Client: What chemical problem does this site on the CRISPR type III-B protein Cmr5 pose?

The target sequence is: MRKYSRDEFSDALQIVTSTINKCEKIQPKFAVGTSQYTLLKNRIKAMYISKALITEDYEIKQYSEEELIDALKPVSSLISKCETGQRKHKVEAPQYKRFQKMIDAMDIAKSLITDELSRRDDFYGNDS

The starting minibinder is: SEDKTEAKEFLRMLREAIRIVKAARDAAGGSPAGPALTDLLMDLLMSYVLVRDDDEDDEEEEQ

Co-folded model of the target and the binder:
Amino acid sequence: MRKYSRDEFSDALQIVTSTINKCEKIQPKFAVGTSQYTLLKNRIKAMYISKALITEDYEIKQYSEEELIDALKPVSSLISKCETGQRKHKVEAPQYKRFQKMIDAMDIAKSLITDELSRRDDFYGNDS
Amino acid sequence: SEDKTEAKEFLRMLREAIRIVKAARDAAGGSPAGPALTDLLMDLLMSYVLVRDDDEDDEEEEQ
Repeated sequence: MRKYSRDEFSDALQIVTSTINKCEKIQPKFAVGTSQYTLLKNRIKAMYISKALITEDYEIKQYSEEELIDALKPVSSLISKCETGQRKHKVEAPQYKRFQKMIDAMDIAKSLITDELSRRDDFYGNDS
Repeated sequence: SEDKTEAKEFLRMLREAIRIVKAARDAAGGSPAGPALTDLLMDLLMSYVLVRDDDEDDEEEEQ
């Protein structure tokens, strides 16, 4: 059963791509080795993983299970931050709607990462 | 230390920009500048969310 529509995937791809662009513009403002540089590096990586899953790109096979697991943290963090941010605005406000779009995109990314991990675990978990 | 101070200063500048743009949007009323200022405000808010560490979120300033 399909969980998300084509429009939802298209919207998620647009949000993920925009997030990559924004993070990549901001990251050079911080020195390598700072906590904010590392934060953005991890978010960018999680967004590229998400993009590969949404677009069904063969590149996803180049990421290890550990890298996929690690990507869940930046995705969940963005959901939490956007939920906190949207509560400060009325439901009809543009800010609330923009935060909701990010939440919706990150829910899709989280679902796809989790599905990929489950698929790999079923395939690779045979000698534990 | 100094890297946390730089990050805190960058975040402070973002919050101030958000405050300024929000005030300008409110002052624009129904004029054509309103939608452009709303778009700028959204861009700043998303940048702020993307930069904040999870444990640096406890001091929110609301306008």

Consultant: The site mixes oily helical surfaces with lysines and arginines, so a binder must cover hydrophobic side chains while accommodating positive charge. The starting design offers two helices and an acidic tail. Every structure and change in binding here is computed, with no measurement to confirm it.

Client: What do D3A, K4Q, D39E and M42Y do together?

Consultant: They are predicted to boost binding, and all are carried forward. In the binder's second helix, Met42 lies against target Pro94, Gln95 and Arg98, whereas Tyr42 rests on Arg98 and Phe99, plausible partners for an aromatic ring. Ala3 loosens a contact with target Thr34, and the other swaps make only glancing contacts. No swap can take sole credit.

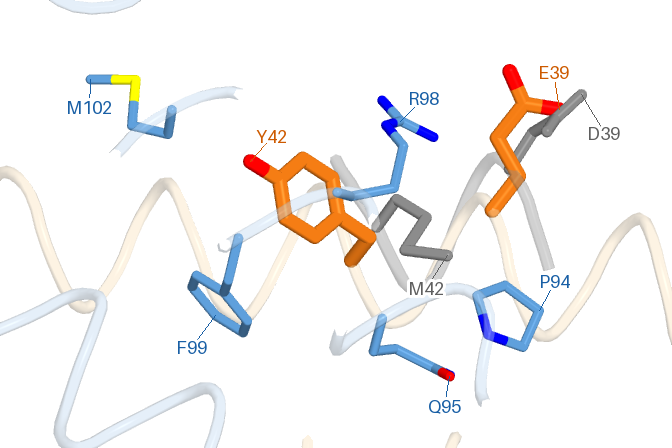
M42Y and D39E near target Arg98 and Phe99, with old side chains gray, new ones orange and target residues blue. Throughout, dashed lines are the polar contacts of just the one model drawn; the discussion ignores those that don't recur across predictions.

Client: How about E39M, L45R, V49T and E61I?

Consultant: This variant is computed to be strongly unfavorable, with no reliable bound arrangement. In the best design so far, binder Leu45 meets target Phe99 and binder Val49 meets target Lys81. Making them charged or polar may spoil that packing, while the other swaps remove negative charge.

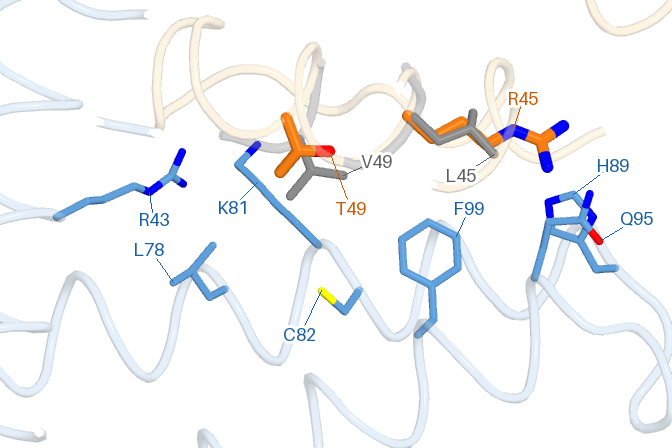
V49T and L45R overlaid on the earlier pose, near target Lys81 and Phe99.

Client: And F10A with Y42Q?

Consultant: The pair is predicted to diminish binding sharply, leaving the binder's placement uncertain. It removes the first-helix ring that lies against target Lys29 and Phe30, along with the ring on target Arg98 and Phe99. Either loss could matter.

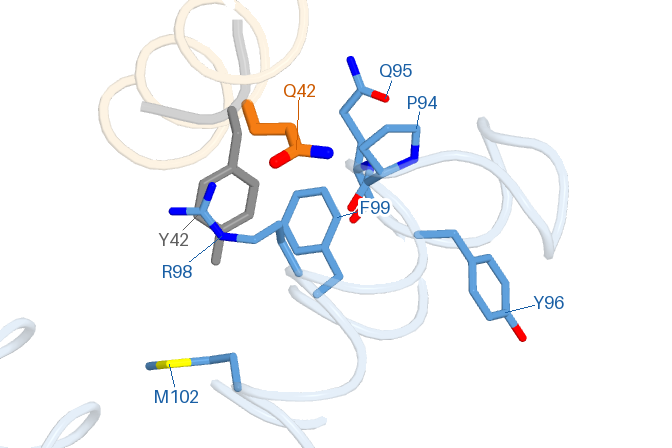
Y42Q overlaid on the earlier pose, beside target Arg98 and Phe99.

Client: What happens with L41R, S47D, D53A and E61V?

Consultant: That set is computed to be unfavorable. Binder Asp47 turns serine's hydrogen bond with target Lys22 into a salt bridge, and Ala53 keeps the tail's backbone hydrogen bond to target Lys81. However, binder Thr38 and Leu45 come away from target Pro94 and Phe99, which may outweigh the new charge pair.

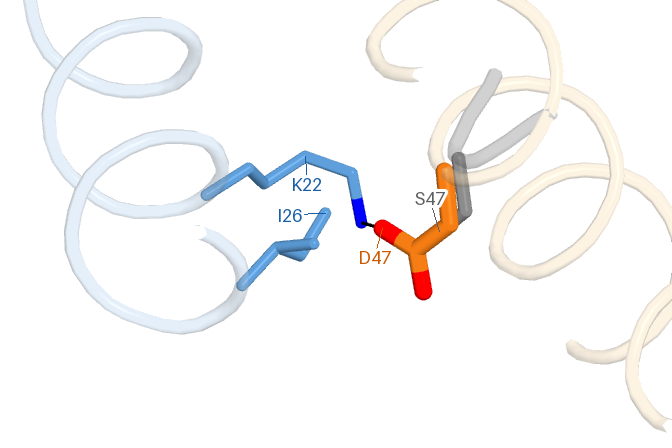
S47D with target Lys22 and Ile26.

Client: What about L41N and Y42D?

Consultant: Binding is predicted to diminish greatly, and no dependable pose emerges. Binder Leu41 only grazes target Gln95, so suspicion falls on position 42. Aspartate complements target Arg98 in charge, but probably cannot replace a ring's broad packing surface.

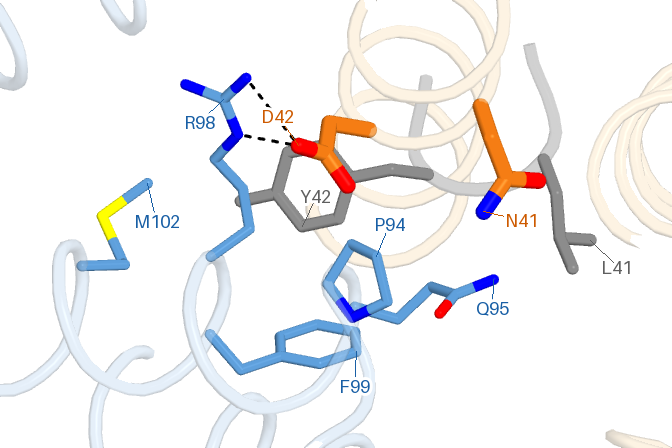
Y42D and L41N near target Gln95, Arg98 and Phe99.

Client: Suppose the swaps are F10I, Y42Q, S47L and V51L?

Consultant: Together they are computed to be unfavorable. Both new leucines reach target Ile26, but binder Ile10 loses target Lys29, and Gln42 leaves target Phe99 for Pro94 and Gln95. Binder positions 43, 46 and 47 also give up interactions with target Lys22, a loss the added packing apparently cannot repay.

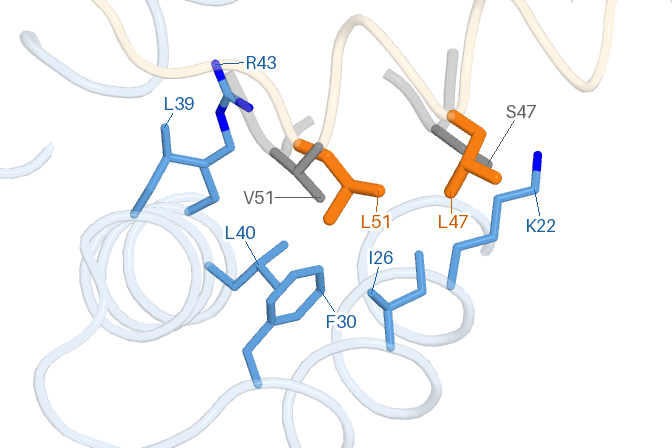
V51L and S47L near target Lys22, Ile26 and Phe30.

Client: What does F10I do alone?

Consultant: It is predicted to diminish binding severely, with no trustworthy pose. Branched isoleucine may fit target Lys29 and Phe30 less well than a flat ring. The previous variant keeps a pose despite this swap, so context seems to matter.

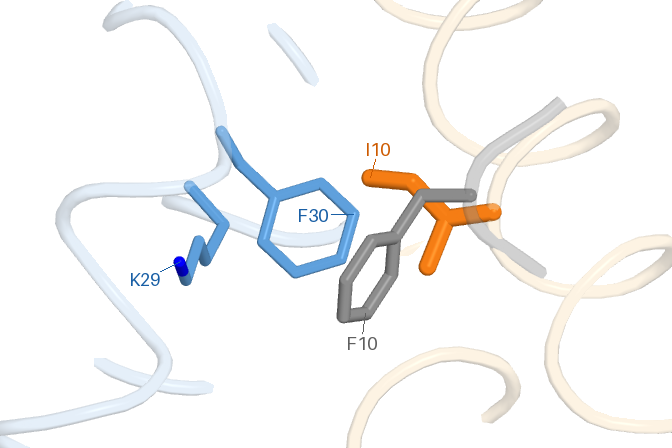
F10I overlaid on the earlier pose, beside target Lys29 and Phe30.

Client: And D53Y, in the tail?

Consultant: This swap is computed to be highly unfavorable, and the complex becomes uncertain. Binder Asp53 makes a backbone hydrogen bond to target Lys81, which alanine preserves in an earlier variant. That suggests the trouble is tyrosine's bulk, although lost charge could contribute.

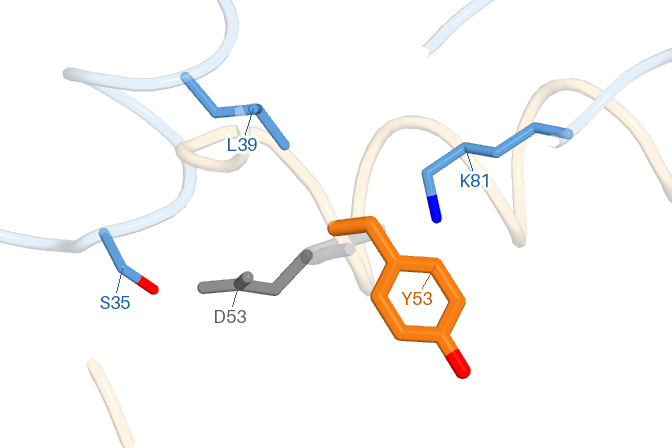
D53Y overlaid on the earlier pose, near target Ser35, Leu39 and Lys81.

Client: How do A3T and D53R fare?

Consultant: They are predicted to diminish binding heavily, without a credible docking arrangement. Binder Ala3 only brushes target Ala31 and Thr34. Arg53 would bring bulk and positive charge near target Lys81, making it the likelier cause, though it is not isolated.

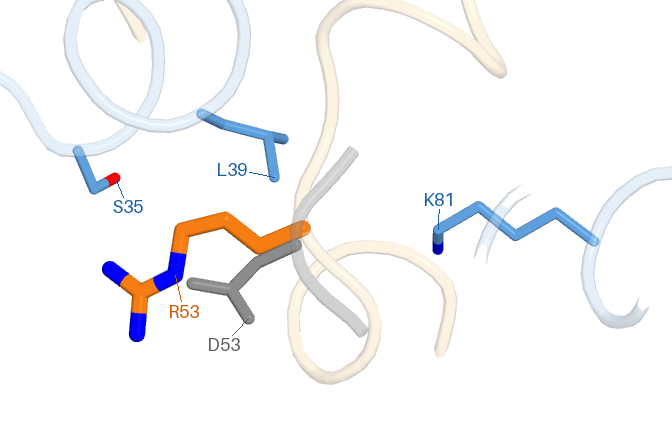
D53R overlaid on the earlier pose, near target Ser35, Leu39 and Lys81.

Client: What about Q63D, at the binder's tip?

Consultant: Predicted binding is essentially unchanged, and the swap is not kept. Gln63 leans on target Lys88, while aspartate finds no lasting partner, so that contact appears dispensable.

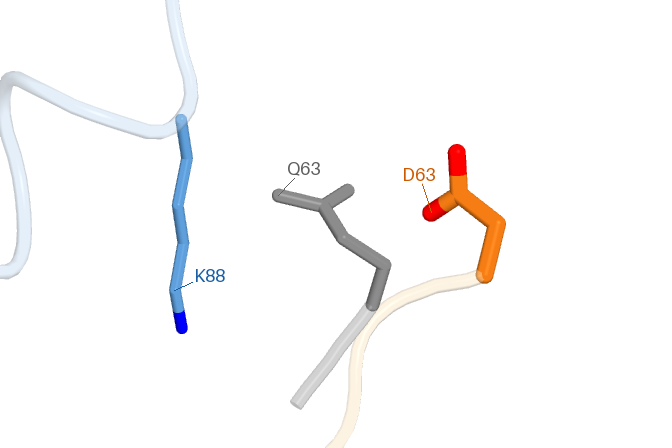
Q63D with target Lys88.

Client: And V51F?

Consultant: It is computed to be very unfavorable, with no clear binding position. Binder Val51, at the end of the second helix, nestles against target Phe30 and Leu40. Phenylalanine suits their oily character but is probably too large for the space.

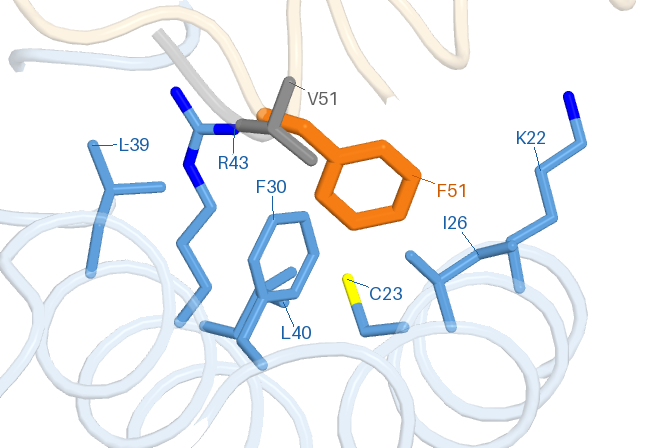
V51F overlaid on the earlier pose, near target Ile26, Phe30 and Leu40.

Client: What comes of Y42W, M46D, D54Q and E61W?

Consultant: This variant is predicted to diminish binding drastically and cannot be placed with confidence. Binder Met46 sits among target Lys22, Phe99 and Met102, where burying aspartate would likely be costly. Gln54 also cannot keep aspartate's salt bridge to target Lys81, and the effects of the tryptophans cannot be separated out.

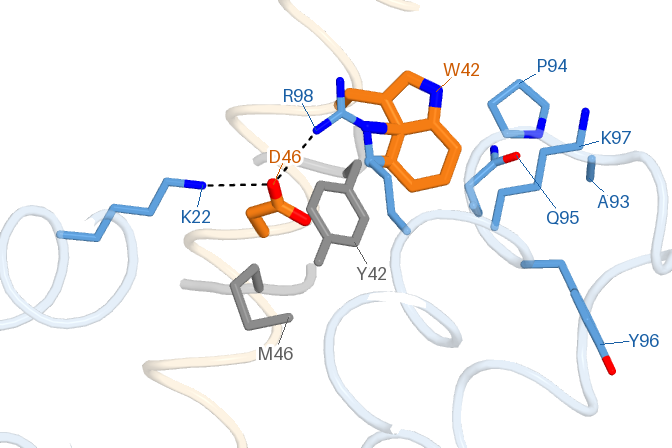
Y42W and M46D with target Lys22, Pro94 and Arg98.

Client: What about F10E with D53T?

Consultant: The pair is computed to be favorable, and both join the best design so far. Binder Glu10 retains packing against target Lys29 and Phe30, and its charge may suit the lysine, though no salt bridge appears. Compact Thr53 trades the bond to target Lys81 for contact with Ser35. Binder Leu50 gains target Leu78, while binder Val49 loses its backbone bond to target Arg43. Either swap could drive the gain.

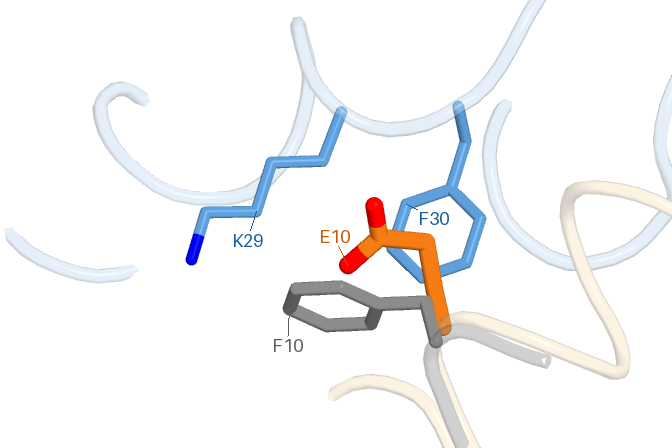
F10E beside target Lys29 and Phe30.

Client: How does D57P fare?

Consultant: It is predicted to boost binding and is kept. Neither residue touches the target steadily, but binder Asp58 and Glu59 now form salt bridges with target Lys88, while binder Glu56 loses a hydrogen bond to target Gln36. Proline restricts the backbone and may steer the tail toward the lysine.

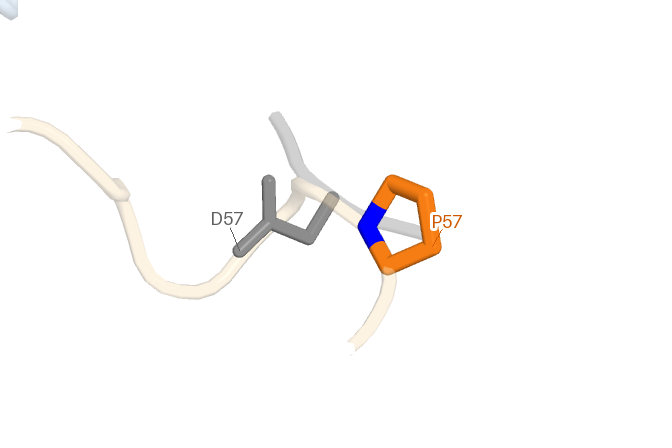
D57P, with the old binder overlaid on the new pose and no target residue close enough to draw.

Client: And Y42P with V49E?

Consultant: This combination is computed to be deeply unfavorable. Binder Glu49 gains a salt bridge to target Lys81, but Pro42 loses target Phe99, and binder Glu39 loses the salt bridge it now has with target Arg98. Proline lacks the backbone hydrogen that helical bonding needs, so here it may distort the binding helix.

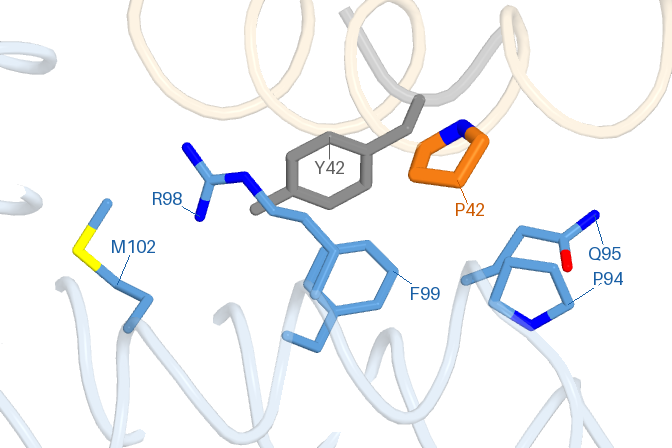
Y42P near target Pro94, Arg98 and Phe99.

Client: What does L50W do?

Consultant: Binding is predicted to diminish steeply, with no convincing pose. Binder Leu50 fits against target Lys22, Cys23 and Leu78, with a backbone hydrogen bond to Arg43. Tryptophan probably overfills that space.

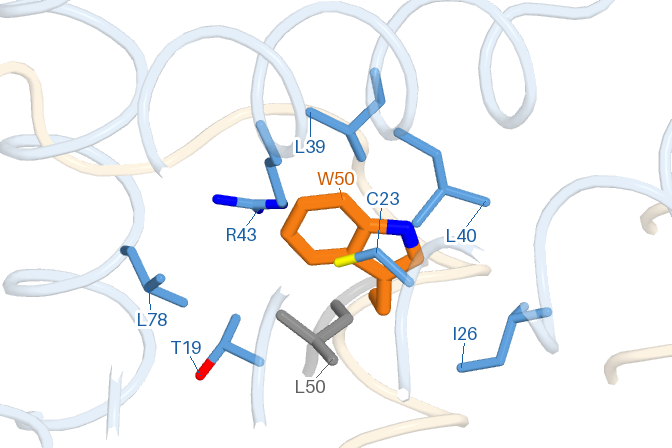
L50W overlaid on the earlier pose, near target Cys23, Arg43 and Leu78.

Client: And D58E?

Consultant: This swap is computed to be favorable and is carried forward. Binder Glu58 keeps the salt bridge to target Lys88 and adds packing against it, plausibly thanks to its extra methylene. Binder Glu59 and Glu61 make new contacts with that lysine too, and Thr53 gains a hydrogen bond to target Gln36.

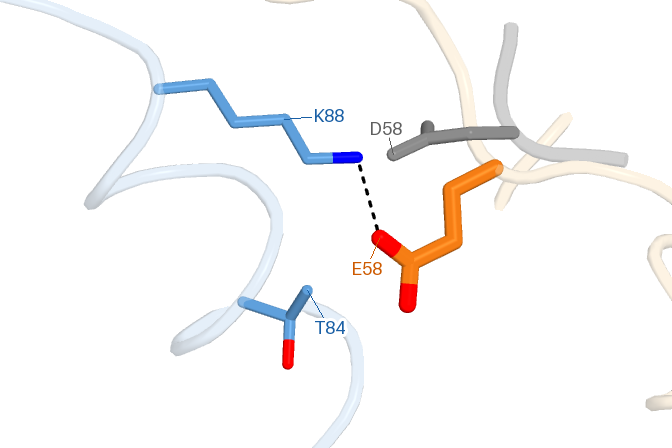
D58E with target Thr84 and Lys88.

Client: What about E39H, D43R, L45V and L50F?

Consultant: They are predicted to diminish binding greatly, leaving no reliable complex. The swaps remove the acids paired with target Arg98 and Lys22, shorten the side chain on target Phe99, and enlarge binder position 50. Any of these could contribute.

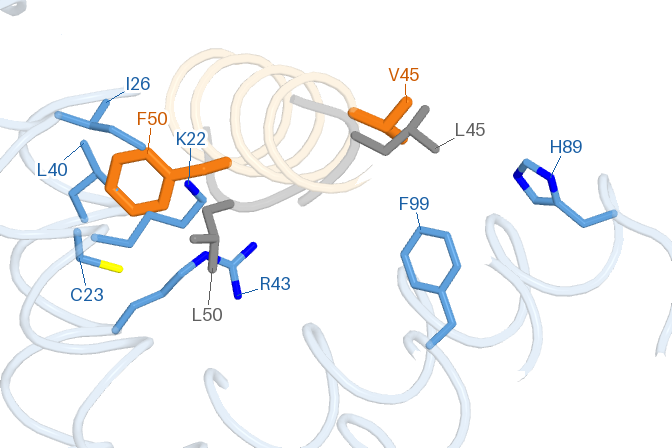
L50F and L45V overlaid on the earlier pose, near target Lys22, Cys23 and Phe99.

Client: Which design comes out best overall?

Consultant: The one carrying D3A, K4Q, F10E, D39E, M42Y, D53T, D57P and D58E, which together are predicted to boost binding greatly over the start.

Its sequence is: SEAQTEAKEELRMLREAIRIVKAARDAAGGSPAGPALTELLYDLLMSYVLVRTDDEPEEEEEQ

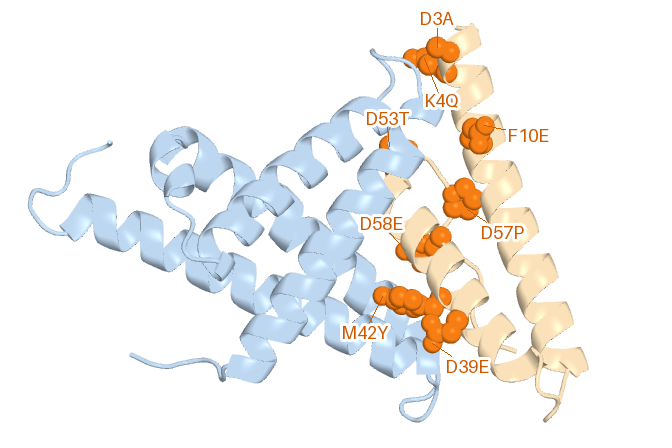
The whole final complex, with the target pale blue, the binder pale orange and side chains that differ from the start as orange spheres.

Client: So what does this target want from a binder?

Consultant: The predictions favor a hydrophobic helix face bordered by acids. Binder Tyr42, Leu45, Met46 and Val49 cover target Phe99, while moderately sized Leu50 and Val51 fit near target Cys23 and Phe30. Binder Glu39 and Asp43 pair with target Arg98 and Lys22, and a tail with Pro57 and Glu58 engages target Lys88. Glutamate at binder position 10 and compact threonine at 53 are favored together.

The predictions argue against aromatics at binder positions 50 and 51, bulky residues at 53 and isoleucine at 10. On the less direct evidence of combined swaps, they also discourage replacing Tyr42 or putting charges into the hydrophobic face.